Tuning a nanobody against a fungal PPPDE domain protein

The target is a PPPDE domain-containing protein from Aspergillaceae.

Target sequence: MPTKAYIAVYIGDPVDFTKYRHTALFFEFPSYSLLMHITGAQGFFEFQKQEDYDPRNSRKLASLIKVDDISDSFTPTSIESIVSTTPIRNGRADRDWNCHNWVGEALNRLIEAGSLEFSKREAAVDKMIDICMEARHEE

Starting nanobody, numbered sequentially along the chain: QVQLVESGGGLVQAGDSLRLSCAASGRIVSRLGMGWFRQAPGKERERVASINPSGSSTDYADSVKGRFTISRDNAKRTLYLQMNTLKPEDTAVYYCAARFQSSYFYWGQGTQVTVSS

This is the structural model for those sequences.
């Protein structure tokens, strides 16, 4: 049974502006599910994970974007290890870096491991950005 | 899907002008910021110029201020870089890029600019 990989896009808080929308990676393994993302303020991002959490049950979910299926030759532990070790950029030179970058970089690391196709990652990230931009832009 | 294709590179002599174009496609491209980057052999890729989605705000690396002009035509979905008074140190592969918020998520394949003395 392959792993199903998704990007979860959440509506903005405190106001649903594009700049406040949040993204996470969601994996459905055969026996459990896993949400992984970074949370916090600029310069203070931290990795978070939630086992057996389903974004579809959240009233804050804007969209759940299918990325691809990952072969079951890649174990849940190997996928978690690749994603959770994706570098977090909290330096003063990284003031523009955020959760969307982290999601994109984690997907690149899955490609480098051979578990994900480049074209699938590109399509999913494009959709992620499109969904984020459906929110109101601050004037 | 956003796709970016650069054109207009070539071999020129110091002091010449050259205009690069980037054909952009995709439904959201007019709402993205854009920029030009360059990479010389053995060096890190560096930002040359950037422009906001509407075209009303631009920014330049110090090394090109006064010589290069970034502009965009959203009706044609095209980004431009006018490069005047070219120097041998401007020799590089030039990349078109598009950004969401502050991060560049889309990149072209590059066009070579070579400035001989």
């Amino acid at each position: 049974m392959p792993t199903k990989a998704y990007i979860a896009v959440y509506i903005g808080d405190p106001v649903d502006f594009t700049k406040y929308r949040h993204t996470a990676l969601f994996f459905e393994f055969p026996s459990y599910s896993l949400l992984m993302h970074i949370t916090g303020a600029q310069g203070f991002f931290e990795f978070q994970k939630q086992e057996d959490y389903d974004p579809r049950n959240s009233r804050k979910l804007a969209s759940l974007i299918k990325v691809d299926d990952i072969s079951d030759s890649f174990t849940p532990t190997s996928i978690e290890s690749i994603v959770s070790t994706t570098p977090i950029r909290n330096g003063r030179a990284d003031r523009d870096w955020n959760c969307h970058n982290w999601v994109g970089e984690a997907l690149n690391r899955l490609i480098e491991a051979g578990s994900l196709e480049f074209s699938k990652r590109e399509a999913a990230v494009d959709k992620m950005i499109d969904i984020c931009m459906e929110a109101r832009h601050e004037e | 899907q956003v796709q970016l294709v650069e054109s207009g590179g070539g071999l020129v002599q110091a002091g010449d002008s050259l205009r690069l174009s980037c054909a952009a496609s995709g439904r959201i491209v007019s709402r993205l910021g854009m920029g030009w980057f360059r990479q010389a052999p053995g060096k890190e890729r560096e930002r040359v110029a950037s422009i906001n989605p509407s075209g009303s705000s631009t920014d330049y690396a110090d090394s090109v201020k006064g010589r290069f002009t970034i502009s965009r035509d959203n009706a044609k979905r095209t980004l431009y870089l006018q490069m005047n008074t070219l120097k041998p140190e401007d020799t590089a592969v030039y990349y078109c890029a598009a950004r969401f918020q502050s991060s560049y998520f889309y990149w072209g394949q590059g066009t070579q600019v070579t400035v001989s003395s």

Nothing here rests on a measurement: every structure and every effect on binding is a computed prediction.

The first variant carries S102Y, in the nanobody's CDR3 loop. Its computed binding is about the same as that of the starting design. Ser102 rests against the target's Asp96, and tyrosine does the same without finding another partner, so the added ring seems to have little to offer here. The starting design remains the reference, meaning the best design so far, on which each new variant is built and against which it is judged.

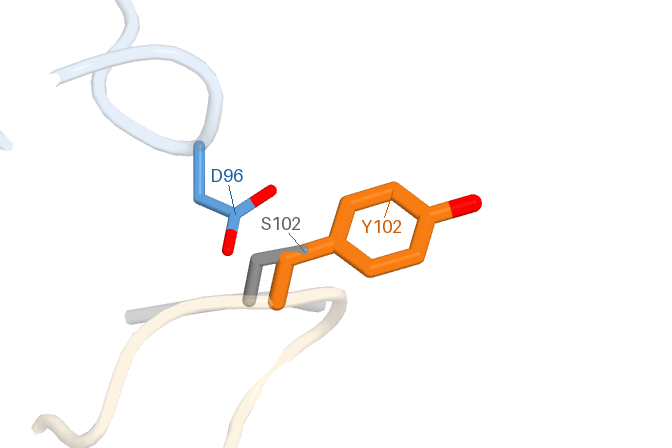
S102Y beside the target's Asp96, with the old side chain in gray, the new one in orange and the target in blue. Dashes in these pictures mark polar contacts in a single prediction; the description keeps to bonds found in a majority of the models.

With I28R in place in CDR1, the target is predicted to be engaged better than by the reference. Ile28 lies against the target's Ile129, Asp130 and Met133. Arginine gives up Ile129 but keeps Met133, reaches Glu134 and forms a salt bridge with Asp130. A long, positively charged side chain is a natural match for this acidic stretch of helix. Nearby, the binder's Arg31 gains a hydrogen bond to the target's Thr18 and a contact with its His137, which may also help. I28R is carried forward in the new reference.

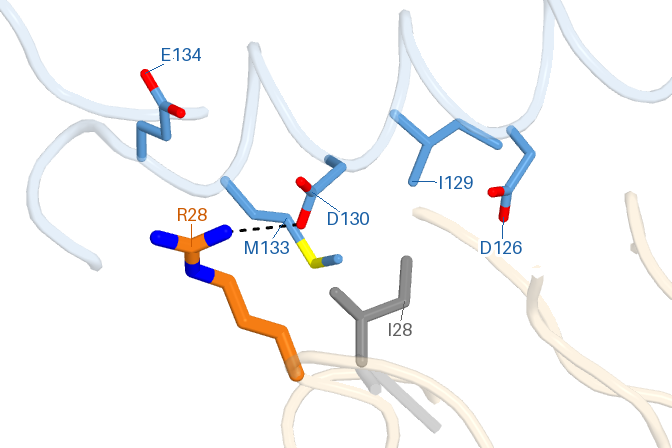
I28R with the target's Ile129, Asp130, Met133 and Glu134.

What F105H in CDR3 does, according to the prediction, is reduce binding. Phe105 sits against the target's His100, Val125 and Ile129. Histidine keeps the valine and isoleucine and picks up Glu122, but it no longer touches His100. In this design, the smaller and more polar ring probably leaves that side of the patch less well covered. The reference keeps Phe105.

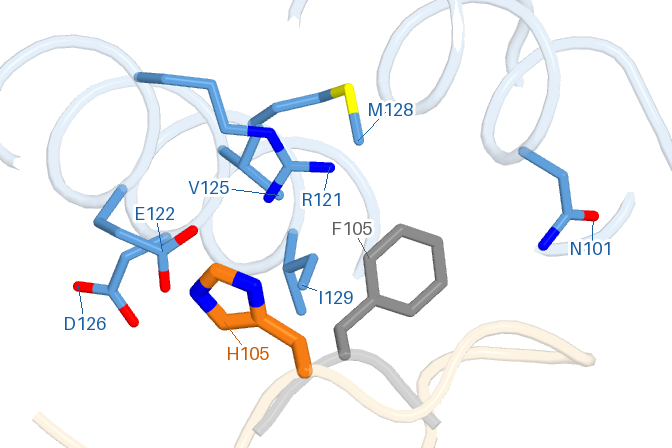
F105H among target residues including Glu122, Val125, Asp126 and Ile129.

As I read the prediction, G33A in CDR1 is a loss for binding. Neither glycine nor alanine makes a lasting contact with the target, so the contacts do not explain the result. The extra methyl group might disturb the nanobody's own packing or loop shape, but that is a guess. Gly33 stays.

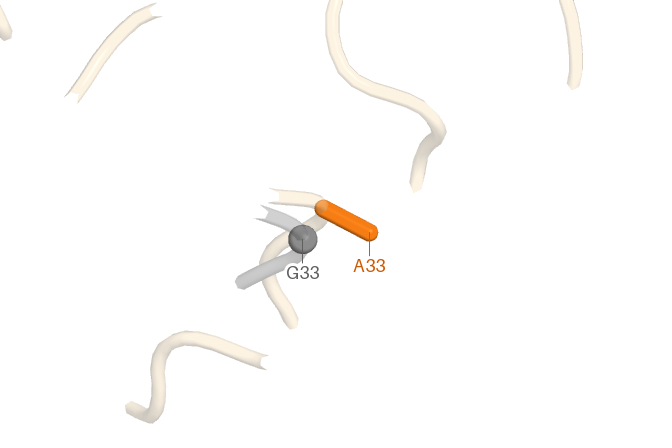
G33A on the nanobody, with no target residue near enough to be drawn.

Computed for R31H, also in CDR1: much weaker binding to the target. In the reference, Arg31 hydrogen bonds to the target's Thr18 and His137 and to the backbone of Met133 and Ala135, while lying against Met133 and His137. With histidine, the nanobody cannot be placed on the target with confidence, so there are no new contacts to inspect. A short ring probably cannot stand in for arginine's long arm and fan of hydrogen bond donors. The mutation is dropped.

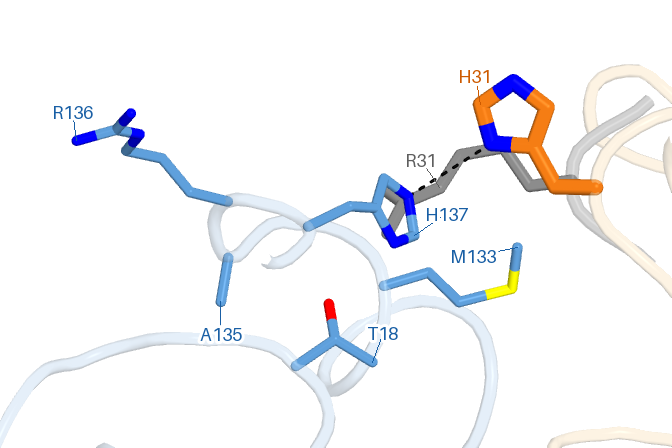
R31H with the target's Thr18, Met133, Ala135 and His137.

With F105L in place, the modelled nanobody engages the target far worse than the reference does. No reliable bound arrangement emerges. Leucine is still hydrophobic, which suggests that greasiness alone is not enough against the target's His100, Val125 and Ile129. The reach and flat face of a ring may matter too. Phe105 is retained.

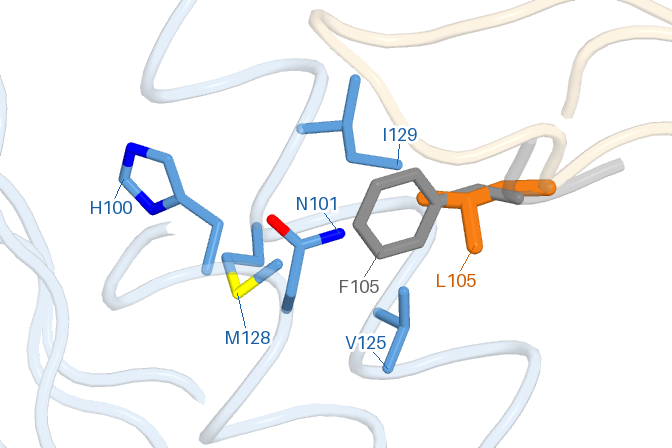
F105L near the target's His100, Val125 and Ile129.

What R31W is expected to do is cut binding sharply. The position of the nanobody on the target becomes uncertain. Tryptophan offers plenty of surface, but it is rigid, uncharged and poorly equipped to reproduce arginine's hydrogen bonds to the target's Thr18, His137 and nearby backbone. Taken with the histidine result, this suggests that the site depends on flexible reach and polar groups more than on bulk. Arg31 stays.

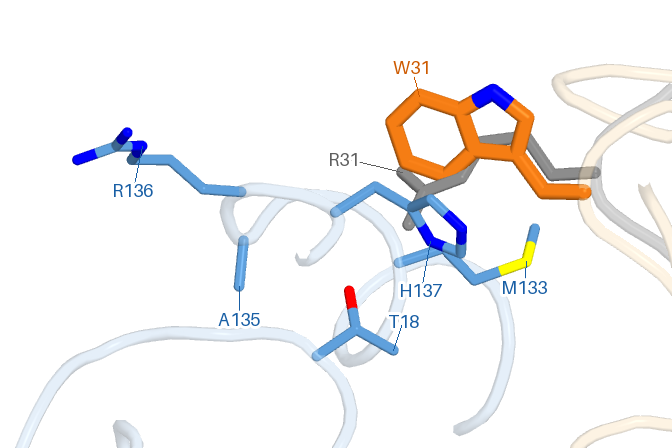
R31W alongside the target's Thr18, Met133, Ala135 and His137.

The way I see it, L32S in CDR1 is a large predicted loss for binding. Leu32 touches only the target's Met133, yet the serine variant yields no trustworthy complex. That methionine is also contacted by the binder's Arg28, Arg31 and Phe100, so leucine plausibly completes a snug enclosure that a small polar side chain would leave open. It may support the shape of CDR1 as well. The reference is unchanged.

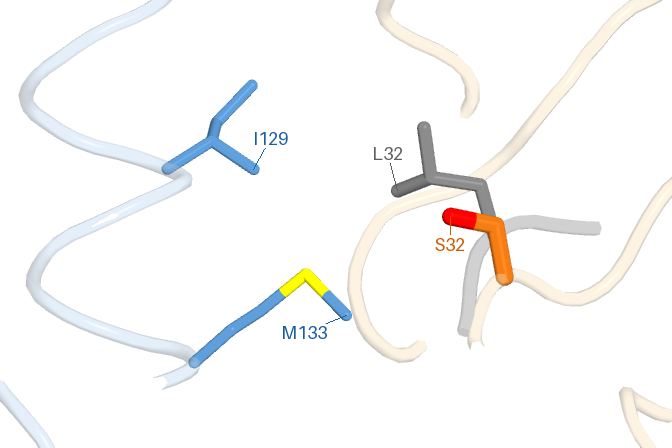
L32S next to the target's Ile129 and Met133.

For R27S in CDR1, the computation gives weaker binding to the target. In the reference, Arg27 forms a salt bridge with the target's Asp130, the same residue that the binder's Arg28 pairs with. Serine is short and neutral, and it holds no stable contact with the target. Losing a positive charge beside the acidic helix is the likely cost, and Arg27 is kept.

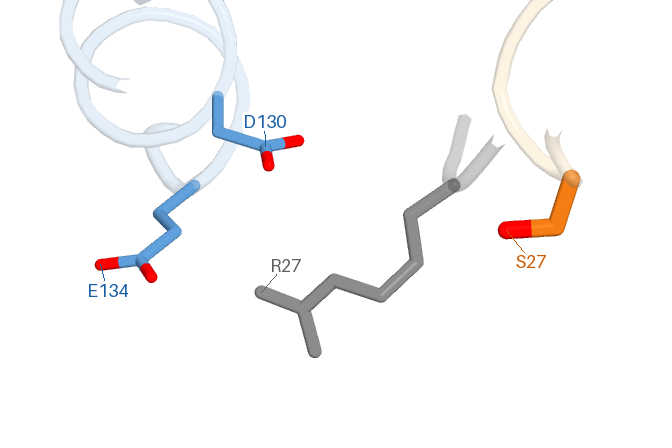
R27S with the target's Asp130 and Glu134.

With F100Q in CDR3, predicted engagement of the target is far worse than with the reference. The binder's Phe100 nestles among the target's Thr18, His100, Ile129, Cys132 and Met133, a largely nonpolar surface. The glutamine variant has no dependable docked structure. An amide is costly to bury unless it finds hydrogen bond partners, and it probably makes a poor substitute for a broad hydrophobic ring. The variant is set aside.

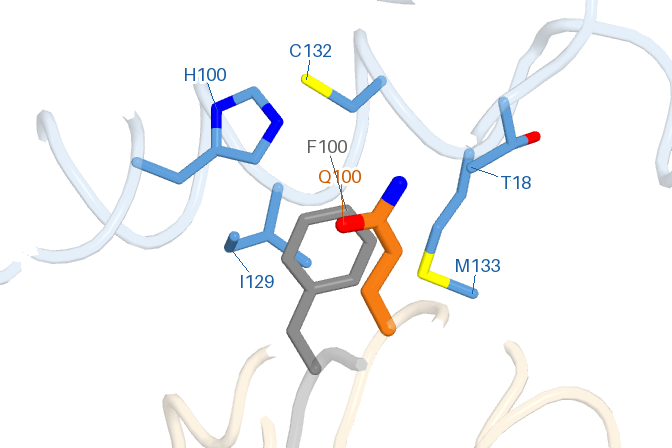
F100Q amid the target's Thr18, His100, Ile129, Cys132 and Met133.

What Y106P does in the model, basically, is reduce binding a great deal. Tyr106, in CDR3, hydrogen bonds to the target's Asp126 and leans on both Asp126 and Ile129. With proline, the prediction does not settle on a convincing complex. Proline removes the aromatic ring and its hydroxyl and also restricts the backbone, so lost contacts and a distorted loop are both possible causes. Tyr106 remains.

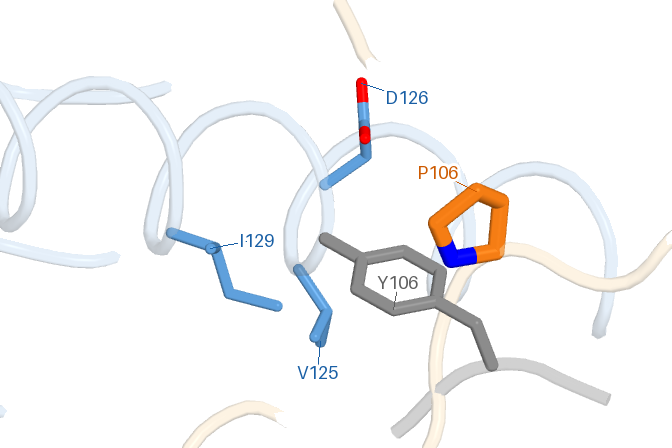
Y106P beside the target's Val125, Asp126 and Ile129.

I read F100W as a loss for predicted binding. Tryptophan preserves the contacts with the target's His100, Ile129, Cys132 and Met133 but loses Thr18. The binder's Arg28 gains a hydrogen bond to the backbone of the target's Met133, which evidently does not make up the difference. The site seems to accommodate a larger aromatic ring, though with a poorer fit, so phenylalanine stays.

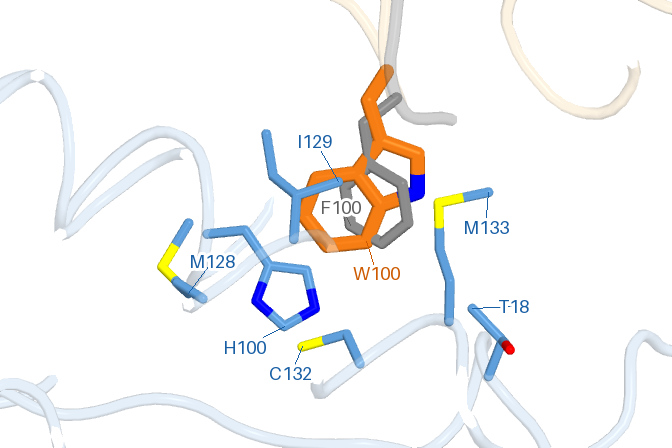
F100W with the target's Thr18, His100, Ile129, Cys132 and Met133.

Computed for R28G: far weaker binding to the target. Glycine has no side chain to form a salt bridge with the target's Asp130 or to lie along Met133 and Glu134, and the variant cannot be reliably positioned. It may also make CDR1 floppier. Since isoleucine supported an interface here in the starting design, side chain bulk probably counts as well as charge. The reference keeps Arg28.

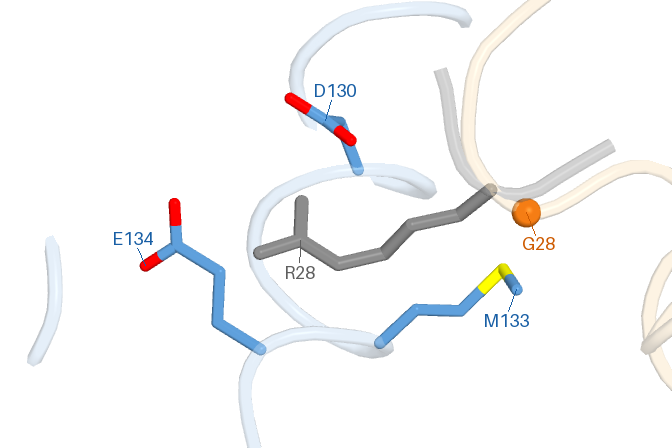
R28G near the target's Asp130, Met133 and Glu134.

With F100V in place, the target is expected to be held much less well than by the reference. How this variant would sit on the target is left unresolved. Valine is nonpolar, but it is short and branches close to the backbone, so it probably cannot span the surface from the target's Thr18 and His100 to its Met133 as phenylalanine does. The mutation is not kept.

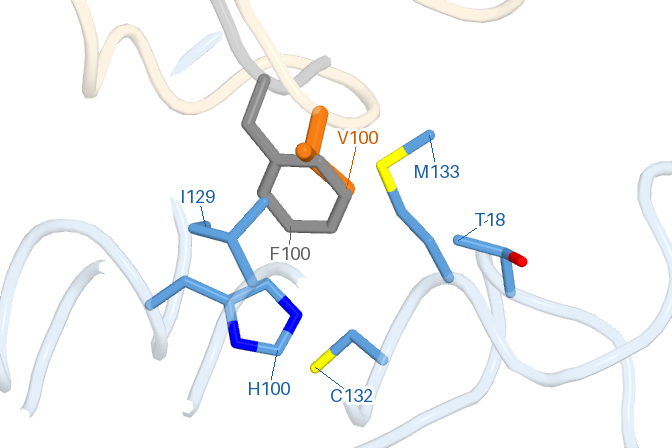
F100V among the target's Thr18, His100, Ile129, Cys132 and Met133.

What S103L in CDR3 does is boost predicted binding by a wide margin. Ser103 hydrogen bonds to the target's Asn101. Leucine gives up that bond and instead presses against both His100 and Asn101 of the target, while the binder's Phe105 gains contacts with the target's Glu122 and Asp126. A hydrogen bond that competes with water can be worth little, and the likely benefit here is more buried surface and a better seated loop. This variant, carrying I28R and S103L, becomes the reference.

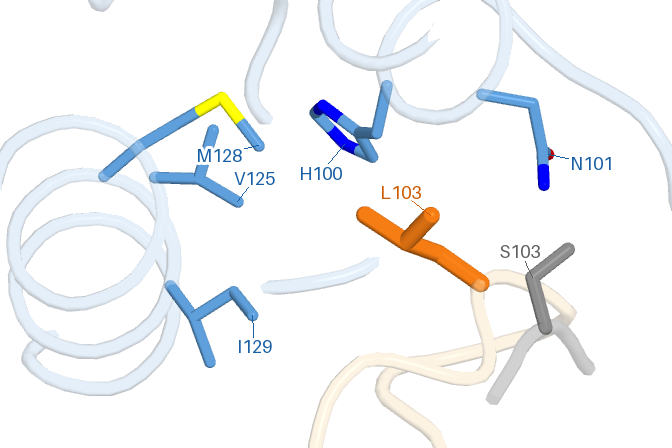
S103L with the target's His100, Asn101, Val125, Met128 and Ile129.

To my eye, S102R is a heavy loss for computed binding. In the current reference, Ser102 touches the target's Asp96, hydrogen bonds to that residue's backbone, and bonds to the target's Asn101 through both its own backbone and its hydroxyl. Arginine stays against Asp96 and forms a salt bridge with it, but those hydrogen bonds disappear. The binder's Phe105 also loses touch with the target's Glu122 and Asp126. The long side chain appears to shift a closely fitted loop, at a cost the new charge pair cannot repay. Ser102 stays.

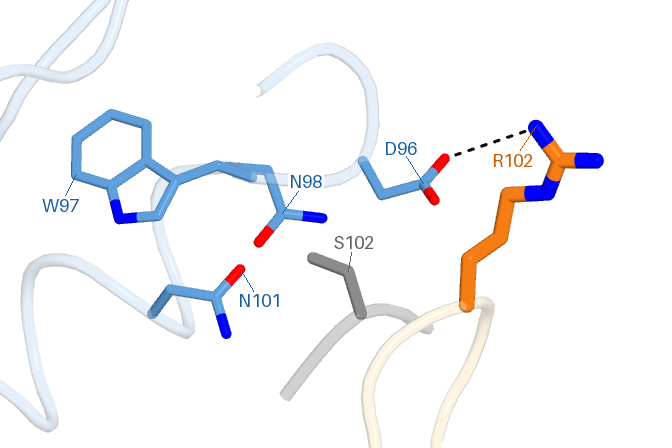
S102R beside the target's Asp96, Trp97, Asn98 and Asn101.

For F105H, now made on the reference containing Leu103, the computed result is tighter binding to the target. Phe105 here contacts the target's Glu122, Val125, Asp126 and Ile129. Histidine keeps them all and adds a hydrogen bond to the backbone of Glu122, which a phenyl ring cannot make.

The same mutation lowered predicted binding earlier, and the two backgrounds differ only by S103L. Before, histidine gave up a contact with the target's His100. Now the binder's Leu103 covers that residue and Phe105 no longer does, which plausibly lets histidine add its hydrogen bond without sacrificing packing. A rejected mutation can deserve another look once its neighbors change. F105H joins the reference.

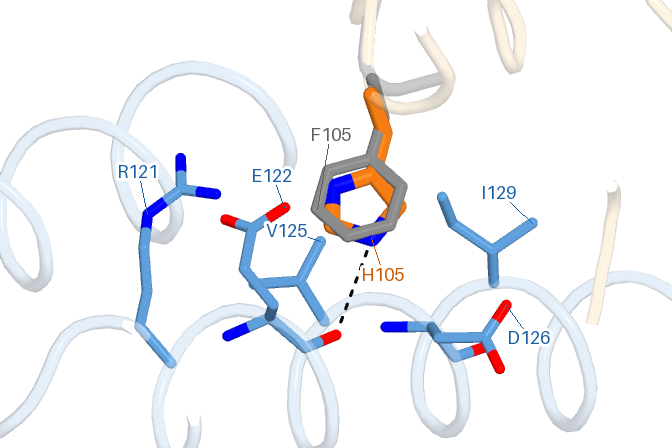
F105H with the target's Arg121, Glu122, Val125, Asp126 and Ile129.

With F100I in place, the target is predicted to be engaged far worse than by the reference. Isoleucine retains only the target's Ile129, losing Thr18, His100, Cys132 and Met133. The binder's Arg31 gains a hydrogen bond to the backbone of the target's Ala135, but this does not compensate. As with valine, a branched aliphatic side chain seems unable to fill the space that the ring occupies. Phe100 is retained.

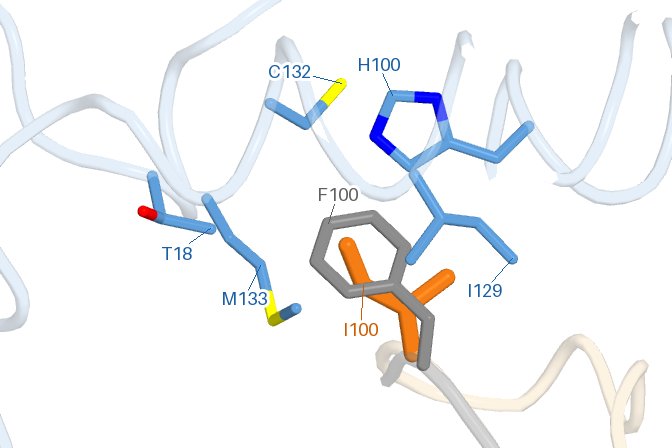
F100I amid the target's Thr18, His100, Ile129, Cys132 and Met133.

The best design overall combines I28R, S103L and F105H. It is predicted to bind far better than the starting nanobody, and its interface is modelled with confidence.

Final sequence: QVQLVESGGGLVQAGDSLRLSCAASGRRVSRLGMGWFRQAPGKERERVASINPSGSSTDYADSVKGRFTISRDNAKRTLYLQMNTLKPEDTAVYYCAARFQSLYHYWGQGTQVTVSS

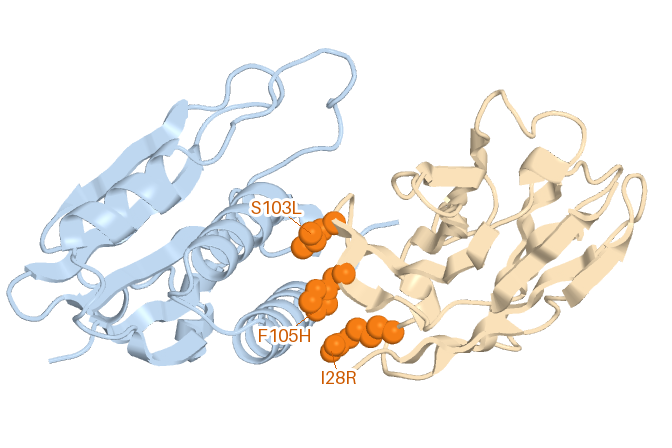
The whole final complex, with the target in pale blue, the nanobody in pale orange and the side chains changed by I28R, S103L and F105H as orange spheres.

The predictions favor a binder that covers the target's helix from Glu122 to Glu134 and reaches across to its Thr18 and the stretch from Asp96 to Asn101. At the center, binder position 100 does best with phenylalanine, set against the nonpolar surface around the target's Ile129, Cys132 and Met133. Tryptophan is worse there, and glutamine, valine and isoleucine are far worse.

In CDR1, they favor arginines at positions 27 and 28, near the target's acidic Asp130, and another at 31 for hydrogen bonds to the target's Thr18 and backbone. The binder's Leu32 supplies hydrophobic contact with the target's Met133. Avoid trimming 27, 28 or 32 to very small residues, putting histidine or tryptophan at 31, or replacing Gly33 with alanine.

In the rest of CDR3, the favored design has Gln101 hydrogen bonding to the target's Asn98, leucine at 103 against the target's His100 and Asn101, and tyrosine at 106 bonding to the target's Asp126. Serine suits position 102, where tyrosine made no clear difference in the starting design and arginine was very costly once Leu103 was present. Avoid proline at 106 and leucine at 105. Position 105 appears to need a flat ring, and which ring depends on its neighbor: the predictions prefer phenylalanine alongside Ser103 and histidine alongside Leu103.